Reading an antibody interface with DhaM

A leucine projecting from a helix, with glutamates on the following turns, marks this site on DhaM, the phosphoryl donor subunit of PEP-dependent dihydroxyacetone kinase 2 from Listeria innocua serovar 6a. The binders compared here are a ranked series of antibody Fv variants. All structures and binding outcomes are computed predictions, not measurements.

Target sequence: MISIVLVSHSQKITEGLQEMIVEMVGDTVHIISSGGTGDGRLGTNALMIADNIATCTNSEHIYIFCDIGSAILSAETALELLDTELLEKTTIIDAPLVEGAFTAAVQSLVNPSKEAILQELTNVH

Starting design: VH: QVQLVQSGAEVKKPGSSVKVSCKASGGSFSEDQFSWVRQAPGQGLEYLGWILVSEDLTKYNEKFKGRVTITADKSTSTAYMELSSLRSEDTAVYYCARAGIDDFRFYGDFAYWGQGTMVTVSS VL: DVVMTQSPLSLPVTLGQPASISCRSSQSFDPIQAKRSLYWFQQRPGQSPRRLIYKLSNRDSGVPDRFSGSGSGTDFTLKISRVEAEDVGVYYCMQTLRRPRTFGQGTKLEIK

Structure prediction before any mutation:
């Protein structure tokens, strides 16, 4: 089982994308909305992102997708807050938020290995 | 253009503290990450820690935990590093550095560097 | 801590000739990790460090195209295709994948 963490300045964007992906893959992939500040404002929250990653205790790997610049910085910052075990199984993916997250989720239904998912993501750009 | 201007050289006694300032211009101070690095005379570079200004969030190298404090003041666009309980081994040039970021892209860590602040610890 | 080991530590080079600086990590990075986490800096005599390469192979703005970075696993390389007089200085690699960020010990490039 894998986890996918969605990061954006907008909670509404990440919640909407989560809903769309869950419709496709059900509960076989853990999809986590981590956009916004956590209190309904536009922005990011590295502590919240790190806390959400920490809930992924049963995941073989955790994939983070971001939309734009400061979301990427906040996600990178969240990695700095993780313990070593979580850090080693967490990867920020350089791919578009929507297409990348969908690709990772759908590919995990066929073959959830990190190698297979990363290979499929090379086709997204 | 992005610039980082640091405070002047300091001479300190063992056991005291030093606070180095790093005034930023250009870019968006409030959304950026600032890091601190030091270089002892004739030696390589050693990482101290960072602050993410927008979230007022810090992380320190464990080697310096308890002695280093990194802060930022948005009203003056200035980052600070304070090192306490100084020892002769803390004699070094202290640099601030800033991540590279714009509205759309993150261009990695340590994109811009200050001129350095020499701190000398001697009795 | 991840140890970044540079070689050589001293690199005398004739003007116009290529130079290559190696940086080896004590832990292996997979290809995606390497593309986020490997940096090169130049420190000219009497100056602050300057970033040359970020995220493995991206040249910073204003860095000449004679500089290139590459590598995978534990082995990373900075290449200078033709050394110029202005390239004198100390070169450092750095990793950001594992806490804390760590630098290599430096490679001093000199014109012989």

Binder residues carry HC for the heavy chain or LC for the light chain, and unlabelled residues belong to the target. Numbering runs sequentially along each chain rather than following an antibody scheme.

Q: HC Glu55 lies against Asn45 and Ala46 and hydrogen-bonds to Ser74 and the Ala46 backbone. HC Leu57 touches Leu47, while LC Arg36 forms a salt bridge with Glu76 and rests on Ile92. How does HC E55Q/HC L57M/LC R36H compare with the start?

A: It is expected to be a weaker binder. HC Gln55 keeps the hydrogen bonds and adds bonding to Thr44, and HC Met57 also reaches Ala46 and Leu81. LC His36 bonds to the Ile92 backbone, leaving Glu76 to LC Lys55. These contacts do not clearly explain the decline, and no single substitution can be blamed.

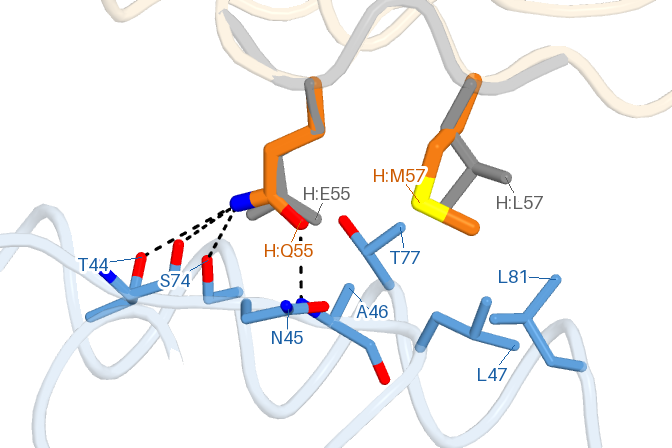
HC E55Q/L57M is shown with Thr44, Ala46, Leu47 and Ser74, with old side chains gray, new ones orange and target residues blue. Throughout, dashed lines are the polar contacts of just the one model drawn; a bond that most other predictions lack is treated as absent in the text.

Q: HC Asp102 grazes Gly69, HC Phe106 covers Ile72, Leu73 and Glu76, and LC Asp30 pairs with Lys114. What follows from HC D102N/HC F106N/LC D30Y?

A: The variant scores below the start. HC Asn102 still grazes Gly69, HC Asn106 retains only Ile72, and LC Tyr30 trades the salt bridge for packing against Lys114 and Leu118. Losing aromatic cover over the helix is a plausible cost, though this trial does not isolate it.

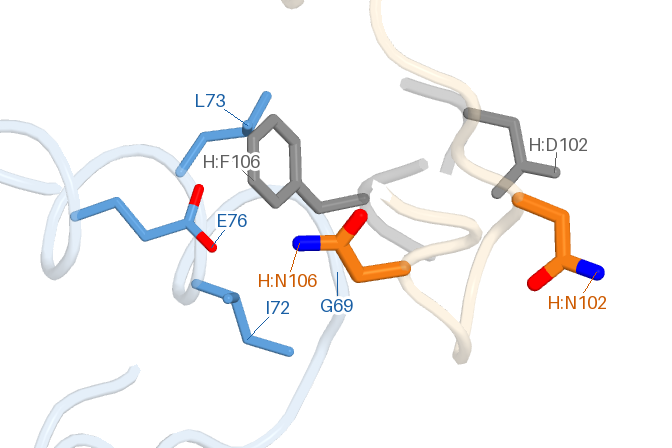
HC F106N/D102N is shown with Gly69, Ile72, Leu73 and Glu76.

Q: What if LC D30W alone replaces the aspartate paired with Lys114?

A: This is expected to reduce affinity. LC Trp30 leans on Lys114 but cannot balance its charge, which suggests that a bulky ring is a poor exchange for the salt bridge.

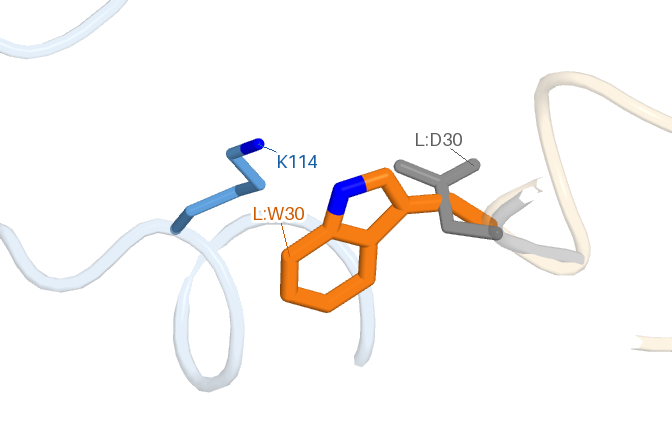
LC D30W is shown beside Lys114.

Q: HC E55D shortens the acid that contacts Asn45, Ala46 and Ser74. How does it fare?

A: It is predicted to be tolerated, with no gain, and is not kept. HC Asp55 holds only the hydrogen bond to the Ala46 backbone, so the longer reach to Ser74 appears dispensable.

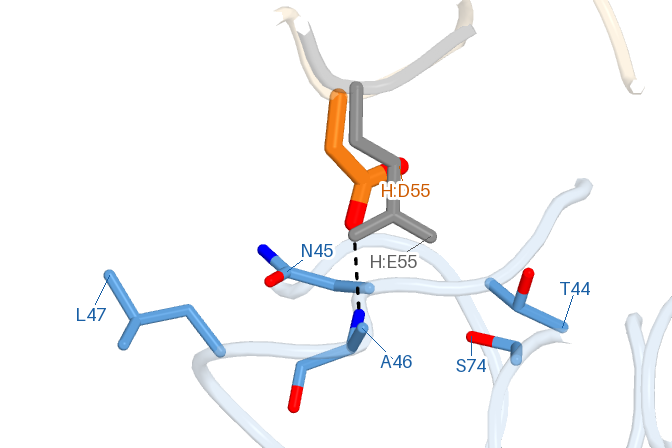
HC E55D is shown with Asn45, Ala46 and Ser74.

Q: HC Glu31 brushes Leu73, HC Glu55 bonds to Ala46 and Ser74, and LC Arg36 pairs with Glu76. What does HC E31R/HC E55V/LC R36Q do?

A: The result is expected to be a far weaker binder than the start. The antibody cannot be placed reliably on the target, so there are no new contacts to read. A valine side chain at HC position 55 cannot hydrogen-bond, which may contribute, but the other substitutions could matter too.

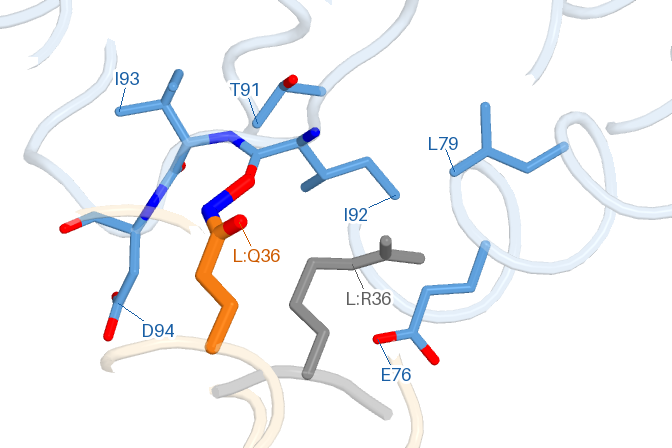
LC R36Q is shown with Glu76, Leu79 and Ile92.

Q: HC Gly100 has no consistent contact with the target. What is the effect of HC G100A?

A: It scores level with the start and is set aside. HC Ala100 makes no steady contact either, which probably explains the indifference, although hydrogen bonds appear from HC Asp103 to the Gly69 backbone and from LC Gln33 to the Leu87 and Thr90 backbones.

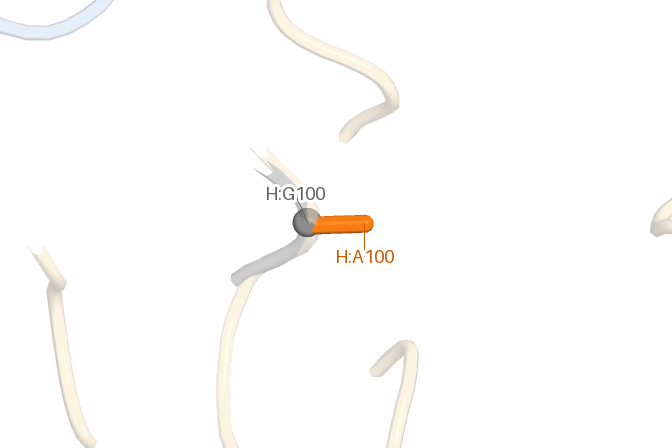
HC G100A is shown with no target residue near enough to draw.

Q: HC E55Y puts an aromatic ring where the glutamate meets Asn45, Ala46 and Ser74. What happens?

A: This single substitution is predicted to be severely damaging, and no dependable binding arrangement emerges. Since aspartate is tolerated, the likely inference is that this spot suits a compact hydrogen-bond acceptor, perhaps preferably an acid, and cannot accommodate a large ring.

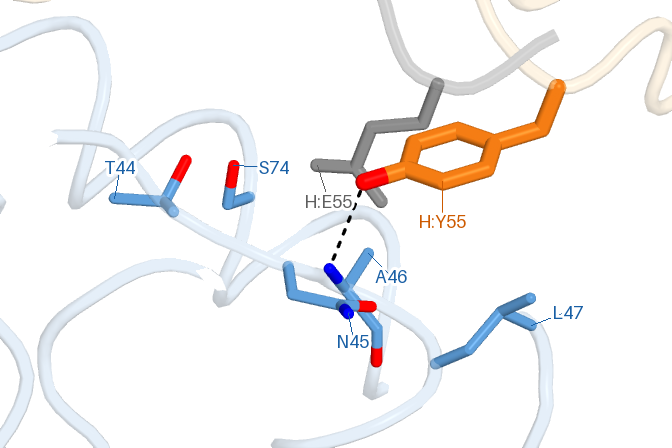
HC E55Y is shown with Thr44, Asn45, Ala46 and Ser74.

Q: LC Arg98 forms a salt bridge with Glu88. How does LC R98Q compare?

A: Predicted affinity is essentially unchanged, and the start remains the best design so far. LC Gln98 hydrogen-bonds to Glu88, so a neutral polar partner seems sufficient.

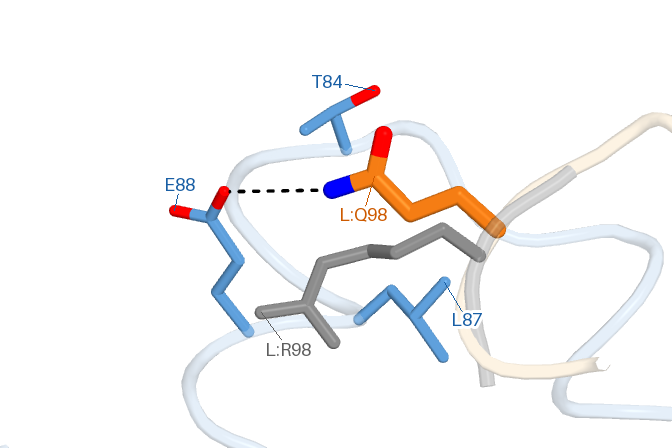
LC R98Q is shown with Thr84, Leu87 and Glu88.

Q: HC Phe106 lies over Ile72, Leu73 and Glu76, LC Ile32 touches Thr91 and Leu118, and LC Arg98 pairs with Glu88. What about HC F106R/LC I32Y/LC R98E?

A: Together they are expected to reduce affinity. HC Arg106 touches Gly69 and Ile72 and pairs with Asp94, while it, HC Gln33 and HC Leu52 all lose Leu73. LC Tyr32 adds Ile93 and Asp94, and LC Glu98 sits near the similarly charged Glu88. Repulsion and disturbed helix packing may both outweigh the added contacts.

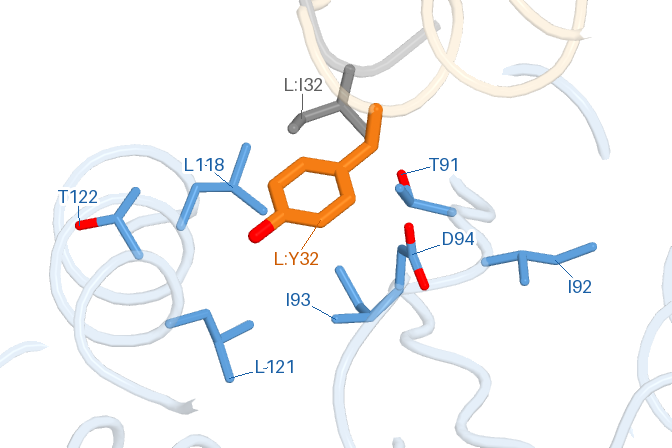
LC I32Y is shown with Thr91, Ile93, Asp94 and Leu118.

Q: HC Ile101 contacts Gly69, Ser70 and Leu73, LC Ile32 meets Thr91 and Leu118, and LC Arg98 meets Glu88. Where does HC I101V/LC I32E/LC R98Q rank?

A: It scores about the same as the start and is not carried forward. HC Val101 keeps only Gly69, LC Glu32 still lies against Thr91 and Leu118, and LC Gln98 skims Glu88, which now bonds to LC Gln27. The changes may each be minor, or they may offset one another.

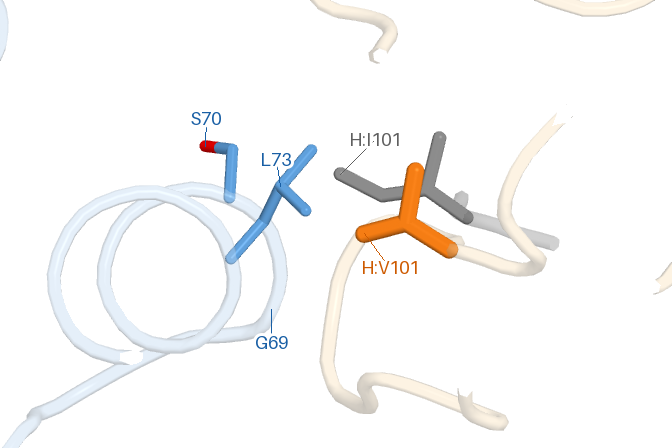
HC I101V is shown with Gly69, Ser70 and Leu73.

Q: LC Arg99 rests on Glu80 and hydrogen-bonds to the Glu80 and Leu82 backbones. What does LC R99S do?

A: It is expected to enhance affinity and gives the new best design so far. LC Ser99 hardly reaches Glu80, HC Glu55 gains contact with Thr44, and LC Lys55 replaces LC Arg36 in the salt bridge with Glu76. The contacts offer no clear explanation, though a smaller side chain may let the surrounding loops settle more comfortably.

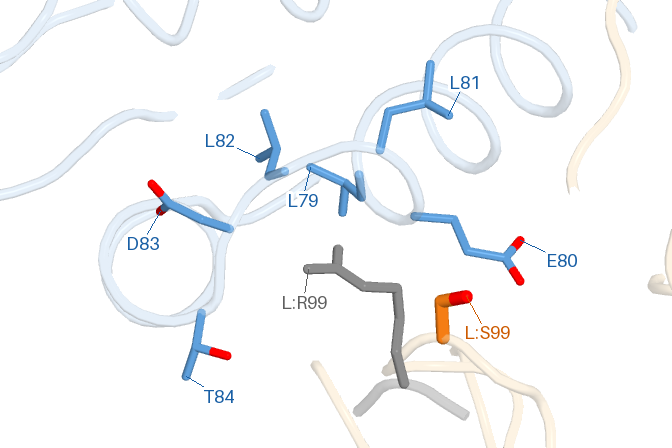
LC R99S is shown with Glu80, Leu81 and Leu82.

Q: In this design, HC Asp103 lightly touches Ile68 and Gly69, while HC Asp102 and HC Asp109 lack stable target contacts. What comes of adding HC D102T/D103I/D109Y?

A: The combination is predicted to be advantageous and is carried forward with LC R99S. HC Thr102 grazes Gly69, HC Ile103 bonds to it backbone to backbone, HC Tyr109 settles against Leu73, and HC Phe104 gains Ile68. Covering hydrophobic surface and shedding negative charge near an acidic target could both help, but the credit cannot be divided.

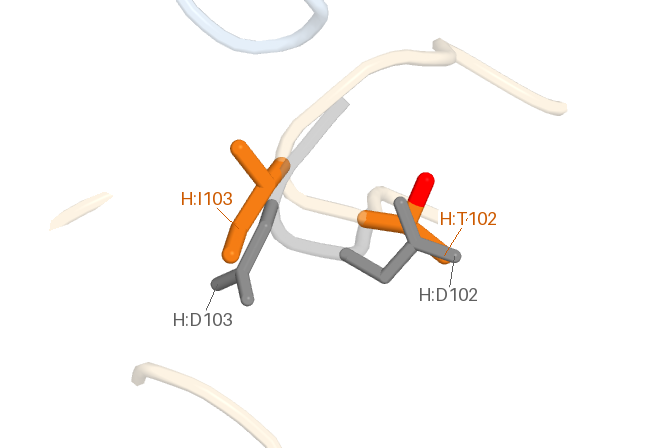
HC D103I/D102T is shown with no target residue drawn.

Q: LC Asp30 still pairs with Lys114, and LC Ile32 still touches Thr91 and Leu118. How does LC D30P/I32E fare?

A: It scores slightly above the best design so far, and both substitutions are kept. LC Pro30 gives up Lys114 and rests on Glu88, which loses its salt bridge to LC Arg98. LC Glu32 retains Thr91 and Leu118, LC Gln33 gains Leu87, and LC Lys55 pairs with Glu76. The Lys114 bridge thus appears replaceable, perhaps because proline shapes the loop in a way the aromatic residues do not.

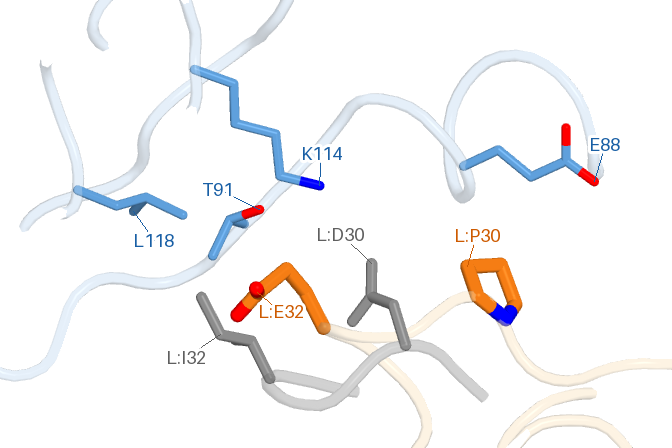
LC D30P/I32E is shown with Glu88, Thr91, Lys114 and Leu118.

Q: LC Arg36 now lies against Glu76 and Leu79 and forms a salt bridge with Glu76. What does LC R36Y change?

A: It is predicted to be tolerated without benefit, so the arginine stays. LC Tyr36 preserves the packing but not the salt bridge, while LC Arg98 pairs with Glu88 again. With LC Lys55 also serving Glu76, packing may be enough here.

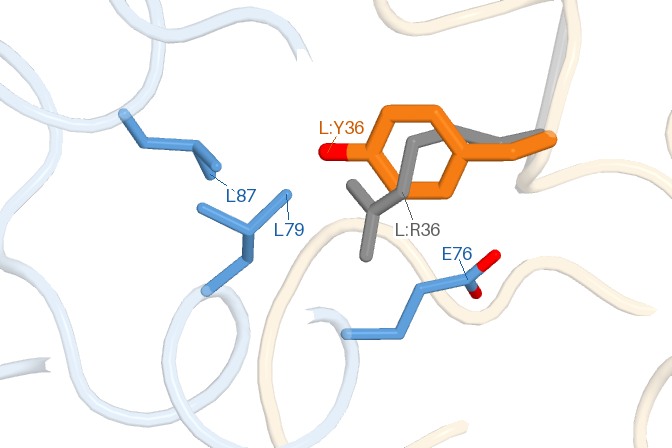
LC R36Y is shown with Glu76, Leu79 and Leu87.

The overall best design combines HC D102T/D103I/D109Y with LC D30P/I32E/R99S. It is expected to be a far stronger binder than the start, and its interface is modelled with confidence.

Final design: VH: QVQLVQSGAEVKKPGSSVKVSCKASGGSFSEDQFSWVRQAPGQGLEYLGWILVSEDLTKYNEKFKGRVTITADKSTSTAYMELSSLRSEDTAVYYCARAGITIFRFYGYFAYWGQGTMVTVSS VL: DVVMTQSPLSLPVTLGQPASISCRSSQSFPPEQAKRSLYWFQQRPGQSPRRLIYKLSNRDSGVPDRFSGSGSGTDFTLKISRVEAEDVGVYYCMQTLRSPRTFGQGTKLEIK

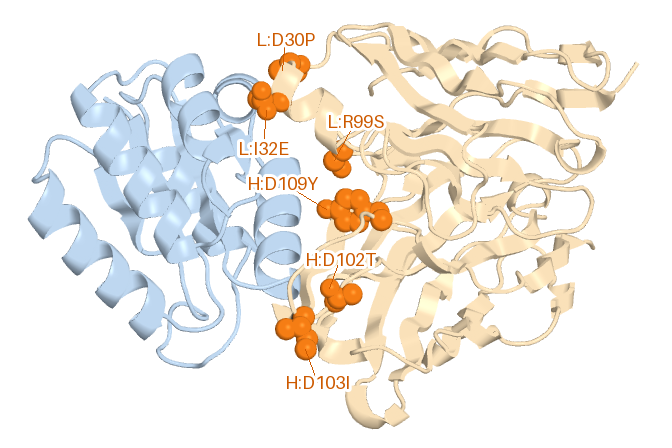
The whole final complex is shown with the target pale blue, the binder pale orange and side chains that differ from the start as orange spheres.

The predictions favor hydrophobic and aromatic cover over Ile68, Ile72, Leu73 and Thr77, supplied by HC Trp50, HC Leu52, HC Ile101, HC Phe104, HC Phe106 and HC Tyr109. Beside this patch, they favor glutamate or aspartate at HC position 55, bonded to the Ala46 backbone. Basic side chains meet the helix glutamates, with LC Arg101 at Glu80 and LC Lys55 and LC Arg36 at Glu76, although tyrosine can replace LC Arg36. A small serine is preferred to arginine at LC position 99. Grouped substitutions support a less acidic third heavy-chain loop and, slightly, LC Pro30 with LC Glu32.

The clearest things to avoid are tyrosine at HC position 55 and tryptophan at LC position 30. Less certainly, because they appear only in combinations, the predictions also disfavor valine at HC position 55, polar or charged replacements for HC Phe106, and an acid at LC position 98 facing Glu88.